# Mutating a nanobody against AclJ

Target, AclJ from Actinomycetes: MLLLEHAGRRTGRVRRAVLEVTDRPGPGRYVVVSGFGDRAQWFRNVTAEPRVRISVGTRRSAPATAHRVPRDRAAALFADYPRRHPRAWARLEPAVRAACGLGPGEPLAPHVPVVELVLDPR

Starting nanobody, numbered sequentially along the chain: QVQLQESGGGSVQAGGSLTLSCAASGYTDDIFLMGWFRQAPGKENEGVAAIFVGGGDTTYADSVKGRFTISRDNAKDTVYLRMNSLKPEDTAIYYCASFLDGFIGDGGFGYWGQGTQVTVSS

The predicted pose of the binder on its target:
Amino acid sequence: MLLLEHAGRRTGRVRRAVLEVTDRPGPGRYVVVSGFGDRAQWFRNVTAEPRVRISVGTRRSAPATAHRVPRDRAAALFADYPRRHPRAWARLEPAVRAACGLGPGEPLAPHVPVVELVLDPR
Amino acid sequence: QVQLQESGGGSVQAGGSLTLSCAASGYTDDIFLMGWFRQAPGKENEGVAAIFVGGGDTTYADSVKGRFTISRDNAKDTVYLRMNSLKPEDTAIYYCASFLDGFIGDGGFGYWGQGTQVTVSS
């Protein structure tokens, strides 16, 4: 689990989102999924302002930078999620499809953005 | 900690109309998506319609496009599903759900109502 603090607030306040880390490609690198598509507020905010803060493991409110994962790699990263989390996926898939406007059997991966959060150097 | 109160279900003849409502209460500030989902006997849960908080974008299952309308009362954290031209295949338990900004695979930020029965007779 990762807590994301992101800017781009209409009220001038920091917003928070809790995200599941789906992959760790290396030290200080955390892959997260915008499972409800490109209209999620956290995804739109980090797209507009990629400098964020994250709390994960022993790190608290550490500065980080958000990077959009290219579509091909995003599809591969997302393809394993239903296999790894079958119970959670059974409950979430209808909501994910509804949020993305997709019918049963339509491929989800092209519509689900993936972001890599990278801790800033010290 | 979101509570959802559904209402408006019932029995109607084919061709008739119903409007479902769902009031969200509790910690509602971070709700970014609300939607209606249904489960008919022997079928999987499917998304019917969803609405994004803030921007007001909507999505619909193909089977209900042109017949159902989702809307939201901005002041009350309440969503509605207006169902017109109802068919026997629309018979199902209809669930309201709300989702906080973020994404957690174990469904930690998805909140669901108890469901309301809609029955459409020939």
């Amino acid at each position: 689990m990762l807590l994301l603090e992101h800017a781009g607030r209409r009220t001038g306040r920091v917003r928070r989102a809790v995200l599941e880390v789906t992959d760790r490609p290396g030290p200080g690198r955390y892959v997260v999924v915008s499972g409800f598509g490109d209209r999620a507020q956290w995804f739109r905010n980090v797209t507009a302002e990629p400098r964020v803060r994250i709390s994960v493991g022993t790190r608290r409110s550490a500065p980080a930078t958000a990077h959009r994962v290219p579509r091909d790699r995003a599809a591969a990263l997302f393809a394993d999620y239903p296999r790894r989390h079958p119970r959670a996926w059974a409950r979430l898939e209808p909501a994910v499809r509804a949020a993305c406007g997709l019918g049963p059997g339509e491929p989800l991966a092209p519509h689900v953005p993936v972001v890599e959060l990278v801790l800033d150097p010290r | 900690q979101v509570q959802l109160q559904e209402s408006g279900g019932g029995s109607v003849q084919a061709g008739g109309s119903l409007t479902l409502s769902c009031a969200a209460s509790g910690y509602t500030d971070d709700i970014f998506l609300m939607g209606w989902f249904r489960q008919a006997p022997g079928k999987e849960n499917e998304g019917v319609a969803a609405i994004f908080v803030g921007g007001g974008d909507t999505t619909y299952a193909d089977s209900v496009k042109g017949r159902f309308t989702i809307s939201r009362d901005n002041a009350k954290d309440t969503v509605y599903l207006r169902m017109n031209s109802l068919k026997p295949e629309d018979t199902a338990i209809y669930y309201c759900a709300s989702f906080l900004d973020g994404f957690i695979g174990d469904g930690g930020f998805g909140y669901w109502g108890q469901g309301t029965q809609v029955t459409v007779s020939s």

All structures and effects here are computed predictions, and no binding has been measured.

## CDR3 and CDR1 around target V18 and F36

Step 1. F109K, placed in the starting design, shifts predicted binding unfavorably. The binder's F109, in CDR3, rests against target strand residue V18. The lysine variant cannot be placed reliably, so its contacts are unknown, but a charged group probably suits valine less well than a nonpolar ring does.

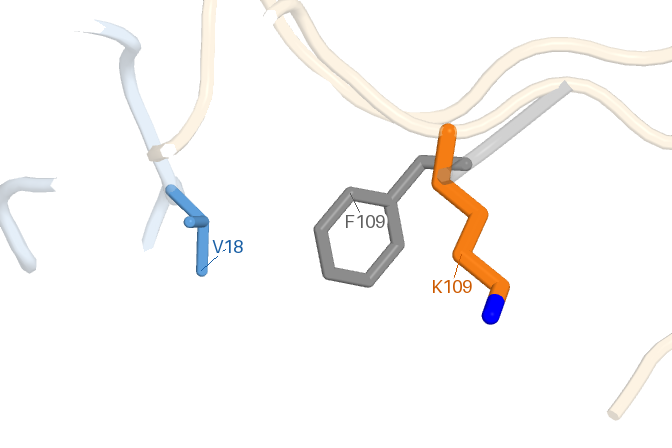
F109K beside target V18, with the old side chain gray, the new one orange and the target blue. The close-ups each come from a single predicted structure, whose polar contacts are dashed; the text counts only contacts that most of the models share.

Step 2. According to the structural model, D101W greatly decreases binding. The CDR3 aspartate lies against target Q41 and W42 and hydrogen bonds to their backbone. The variant has no dependable pose, plausibly because tryptophan is much bulkier and cannot accept those bonds. The starting design stays.

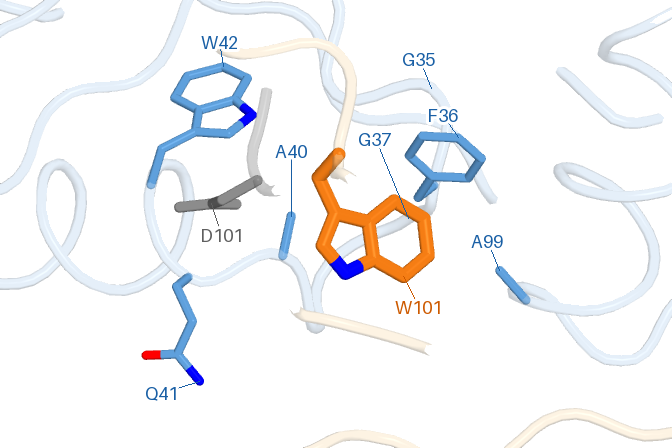
D101W overlaid on the earlier pose, near target F36, Q41 and W42.

Step 3. As a result of L33M/I104L, predicted affinity increases, making this the best design so far. In CDR1, methionine keeps leucine's contact with target A99 but loses F36. In CDR3, leucine meets target M1 and V18 just as isoleucine does. These contacts do not explain the gain, and neither mutation can take the credit alone.

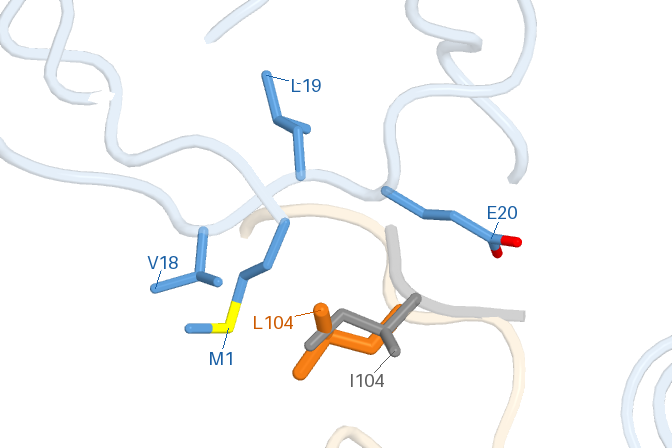
I104L with target M1, V18, L19 and E20.

Step 4. Placed in the best design so far, G102L shifts modelled binding sharply for the worse. This CDR3 glycine only grazes target A17, V18, L19, F36 and W42. Light contact need not mean spare room: leucine yields no credible complex, suggesting that the space is tight or the loop needs glycine's flexibility.

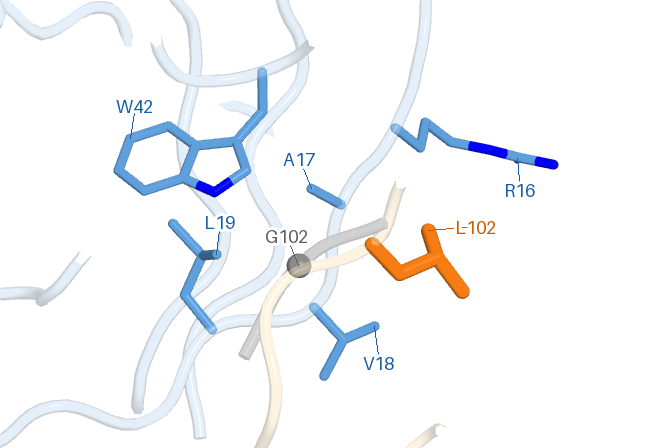
G102L among target A17, V18, L19 and W42.

Step 5. The model has F99M decreasing binding by a wide margin. The binder's F99, in CDR3, spans target loop residue F36 and helix residue A95. Methionine is hydrophobic too, yet leaves the pose uncertain, so the flat, rigid ring may be what matters.

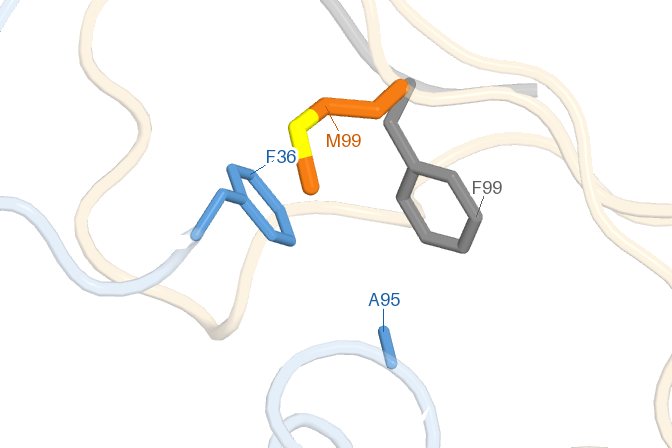
F99M overlaid on the earlier pose, with target F36 and A95.

Step 6. With L100I/G102P/L104G, expected affinity falls steeply. Beforehand, binder L100 brushes target F36, G102 sits by the target strand, and L104 touches target M1 and V18. No reliable complex emerges. Proline could distort CDR3 while glycine removes a hydrophobic contact, though the effects cannot be separated.

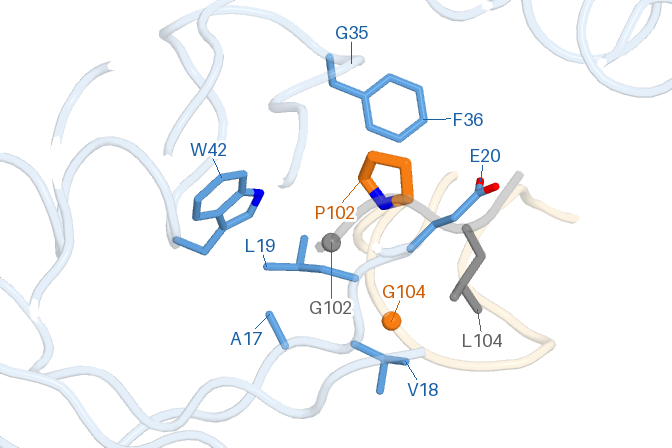
G102P and L104G overlaid on the earlier pose, near target V18, L19, E20 and F36.

## The target's strand edge and F36 loop

Step 7. T59S/F103L, added to the best design so far, shifts predicted binding very unfavorably. In CDR2, T59 hydrogen bonds to the backbone of target A98 and touches target G101. In CDR3, F103 pairs its backbone with target V18 and E20 while nestling against G35, F36 and L92. Both mutations trim nonpolar surface, which may be why the model cannot settle on a pose.

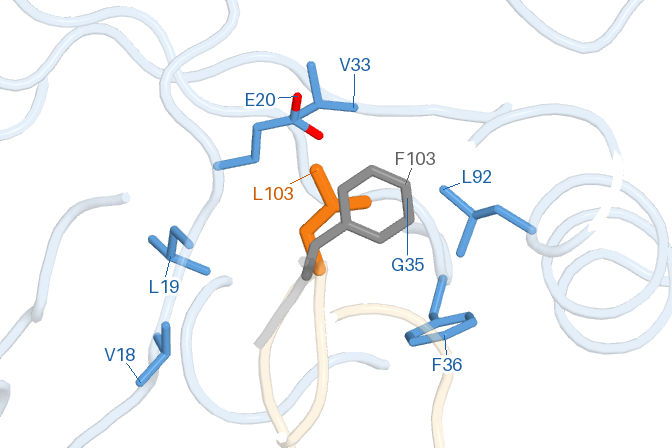
F103L with target V18, E20, G35, F36 and L92.

Step 8. According to the model, F32M increases binding, and it is carried forward. This CDR1 position touches target F36 and A40 with either side chain. Elsewhere, binder D101 gains a hydrogen bond to target H6 and contact with A17, while losing its bond to the Q41 backbone. Binder D57 also comes against target R39. The flexible methionine may let the neighboring loops seat better.

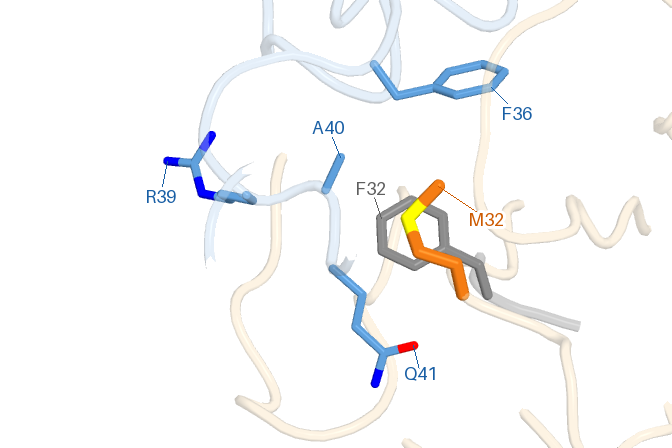
F32M beside target F36, R39, A40 and Q41.

Step 9. As a result of D29Y/F103N, computed affinity drops heavily. In CDR1, D29's backbone hydrogen bond to target R15 gives way to a glancing tyrosine contact with V18. Binder N103 finds target L19 and the V33 backbone, but loses the pairing with V18 and E20 and the ring's contacts with G35, F36, L92 and V96. Binder L104 loses its hold too, suggesting that this stretch of CDR3 has slipped.

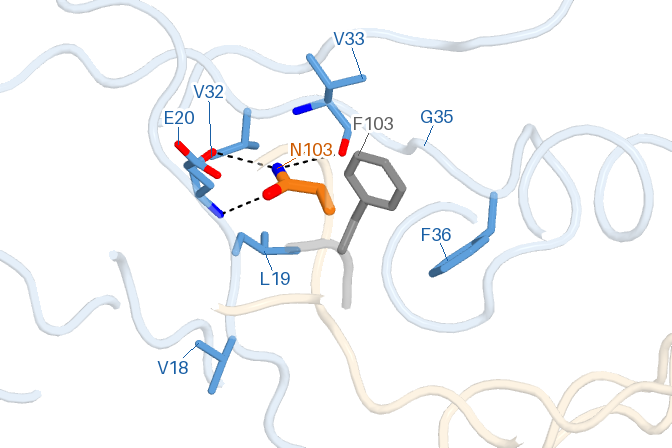
F103N with target V18, L19, E20, V33 and F36.

Step 10. In the best design so far, G102A/G107S/F109V shifts modelled binding unfavorably. Within CDR3, A102 meets target G35, S107 skims target M1, and V109 touches target R91 instead of V18. Binder F52 gains target F36 and A40, but other binder-to-target links disappear: M32 to F36, the D57 salt bridge to R39, and the D101 hydrogen bond to H6. The rearrangement seems to cost more than it returns.

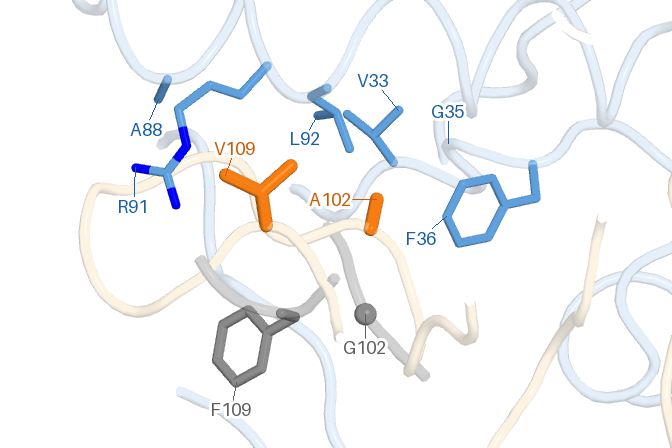
G102A and F109V near target G35, F36 and R91, with the old binder overlaid on the new pose.

Step 11. The model predicts that M32K/D101R/F103M strongly decreases binding, and it offers no trustworthy pose. Lysine brings charge to a position facing nonpolar target F36 and A40. Arginine replaces the small acid bonded to target H6 and the W42 backbone, and methionine removes the ring beside target L92 and V96. Any of these could contribute.

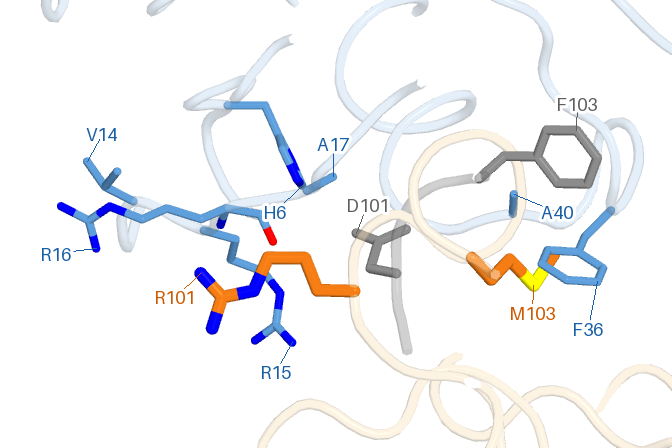
F103M and D101R overlaid on the earlier pose, with target H6, R15, A17 and F36.

## CDR2 and CDR3, from target R39 to E20

Step 12. Following F52L/G102F/L104I, predicted affinity is far lower. Before the change, F52 in CDR2 lies against target R39 and A99, and binder L104 covers target V18, L19 and E20. The new contacts are unresolved. Crowding at binder position 102 would fit step 4, although this combination does not isolate it.

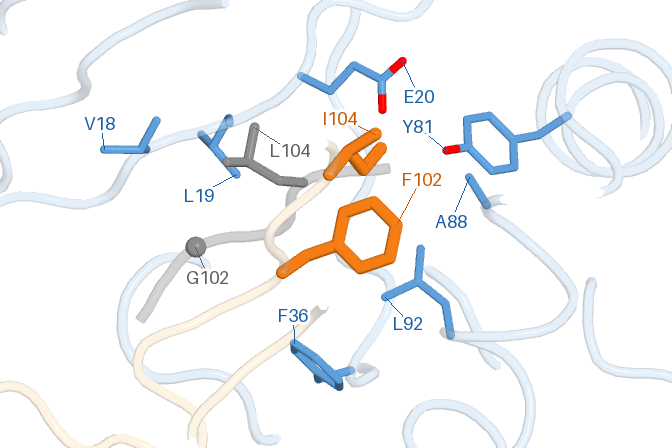
G102F and L104I overlaid on the earlier pose, near target V18, L19, E20 and F36.

Step 13. F103L, placed alone in the best design so far, shifts predicted binding unfavorably. Leucine keeps the backbone bond to target V18 and contact with F36, but loses the E20 bond along with G35, L92 and V96. Binder D101 also exchanges target H6 and A17 for the Q41 backbone. The ring apparently fills this hydrophobic site in a way that helps align the loop's backbone.

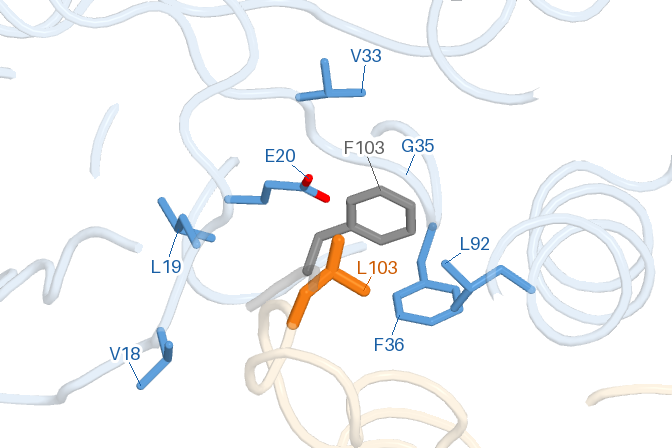
F103L among target V18, E20, V33, F36 and L92.

Step 14. According to the model, F52L/F103D decreases binding severely. It removes the binder's rings facing target R39 and A99 on one side and F36, L92 and V96 on the other, and no convincing pose remains. Burying aspartate in the latter, hydrophobic site would probably be costly.

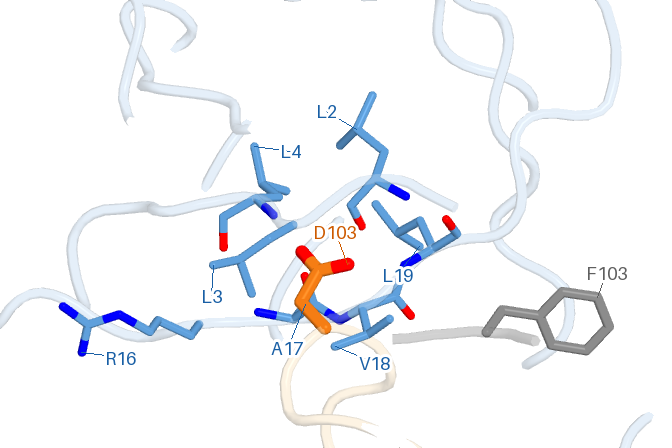
F103D overlaid on the earlier pose, with target R16, A17, V18 and L19.

Step 15. As a result of T59R/L104Y, expected affinity decreases. Binder R59 still touches target G101 and bonds to the backbone of A99 instead of A98, but it brings positive charge close to target R39. Binder Y104 reaches target M1 and V18 while giving up L19 and E20. Repulsion and poorer fit are both plausible causes.

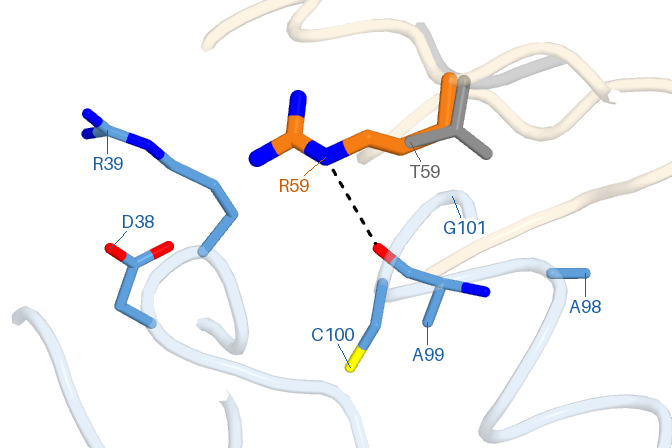
T59R near target R39, A98, A99 and G101.

Step 16. M33L/G105T/F109L shifts predicted binding favorably and becomes the best design so far. In CDR3, T105 keeps glycine's backbone hydrogen bond to target E20, adds one from its side chain, and rests against E20 and Y81. Binder L33, a return to the starting residue, touches target F36 and A99, as M33 does by this stage. Binder L109 retains target V18.

Binder D101 also gains backbone pairing with target V18, and F52 reaches target A40, while D57 loses its salt bridge to target R39. Threonine offers the most visible explanation, but it is never tested alone.

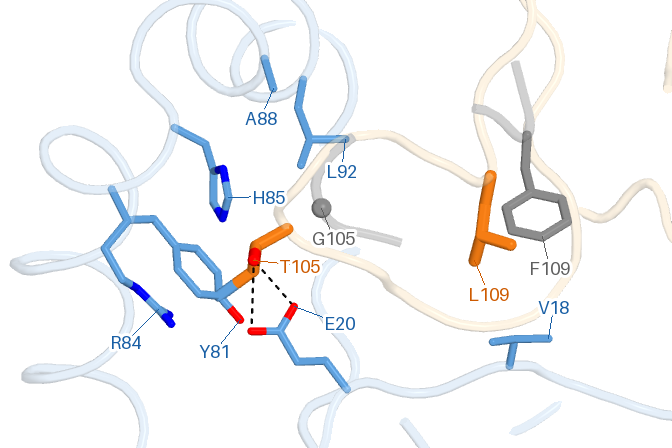
G105T and F109L with target V18, E20 and Y81.

Step 17. In the model, D57E/F103Y/L104V greatly decreases binding. Binder D57, in CDR2, touches target R39 and forms a salt bridge with R44, while binder F103 is enclosed by target V33, G35, F36, L92 and V96. The variant's placement is uncertain. Tyrosine's hydroxyl may not fit, glutamate may overreach, and valine may fall short of the target strand.

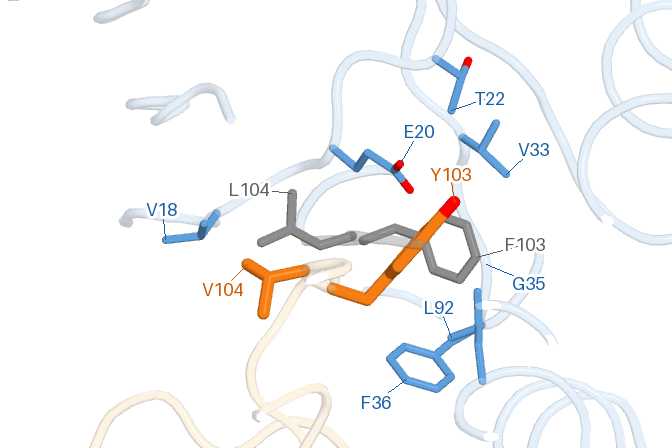
F103Y and L104V near target V18, E20, V33, F36 and L92.

## What AclJ wants from a binder

The overall best design comes from step 16. It carries F32M/I104L/G105T/F109L and is predicted to bind far better than the start, with a confidently modelled interface.

Final sequence: QVQLQESGGGSVQAGGSLTLSCAASGYTDDIMLMGWFRQAPGKENEGVAAIFVGGGDTTYADSVKGRFTISRDNAKDTVYLRMNSLKPEDTAIYYCASFLDGFLTDGGLGYWGQGTQVTVSS

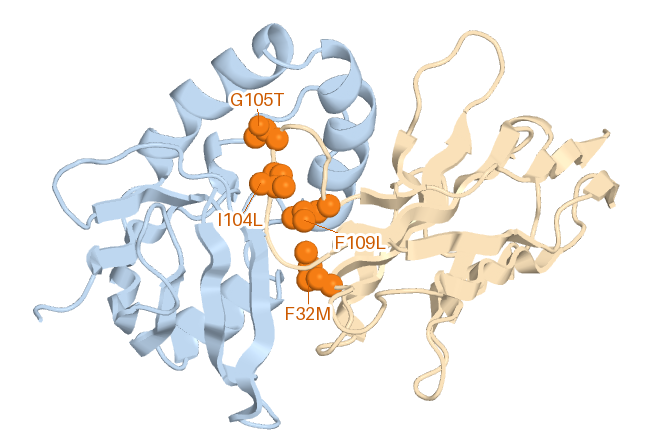
The final complex, with the target pale blue, the binder pale orange and side chains that differ from the start as orange spheres.

The predictions favor a CDR3 that pairs its backbone with target V18 and E20 and sets phenylalanines at 99 and 103 against target F36 and the nearby helix. Between them, they favor aspartate at 101, bonding to target H6 and the W42 backbone, and glycine at 102. Single mutations support each of these choices. Leucines at binder 104 and 109 beside target V18, and threonine at 105 beside target E20, are supported only in combinations.

Around that core, the favored binder has methionine at 32 and a hydrophobic residue at 33 against target F36. It keeps F52, D57 and T59 in CDR2, and its framework F37, never varied, covers target P94, A95 and A98.

The predictions argue against bulk at binder 101 or 102, replacing either central phenylalanine, and lysine at 109. Less directly, they also discourage positive charge near target R39.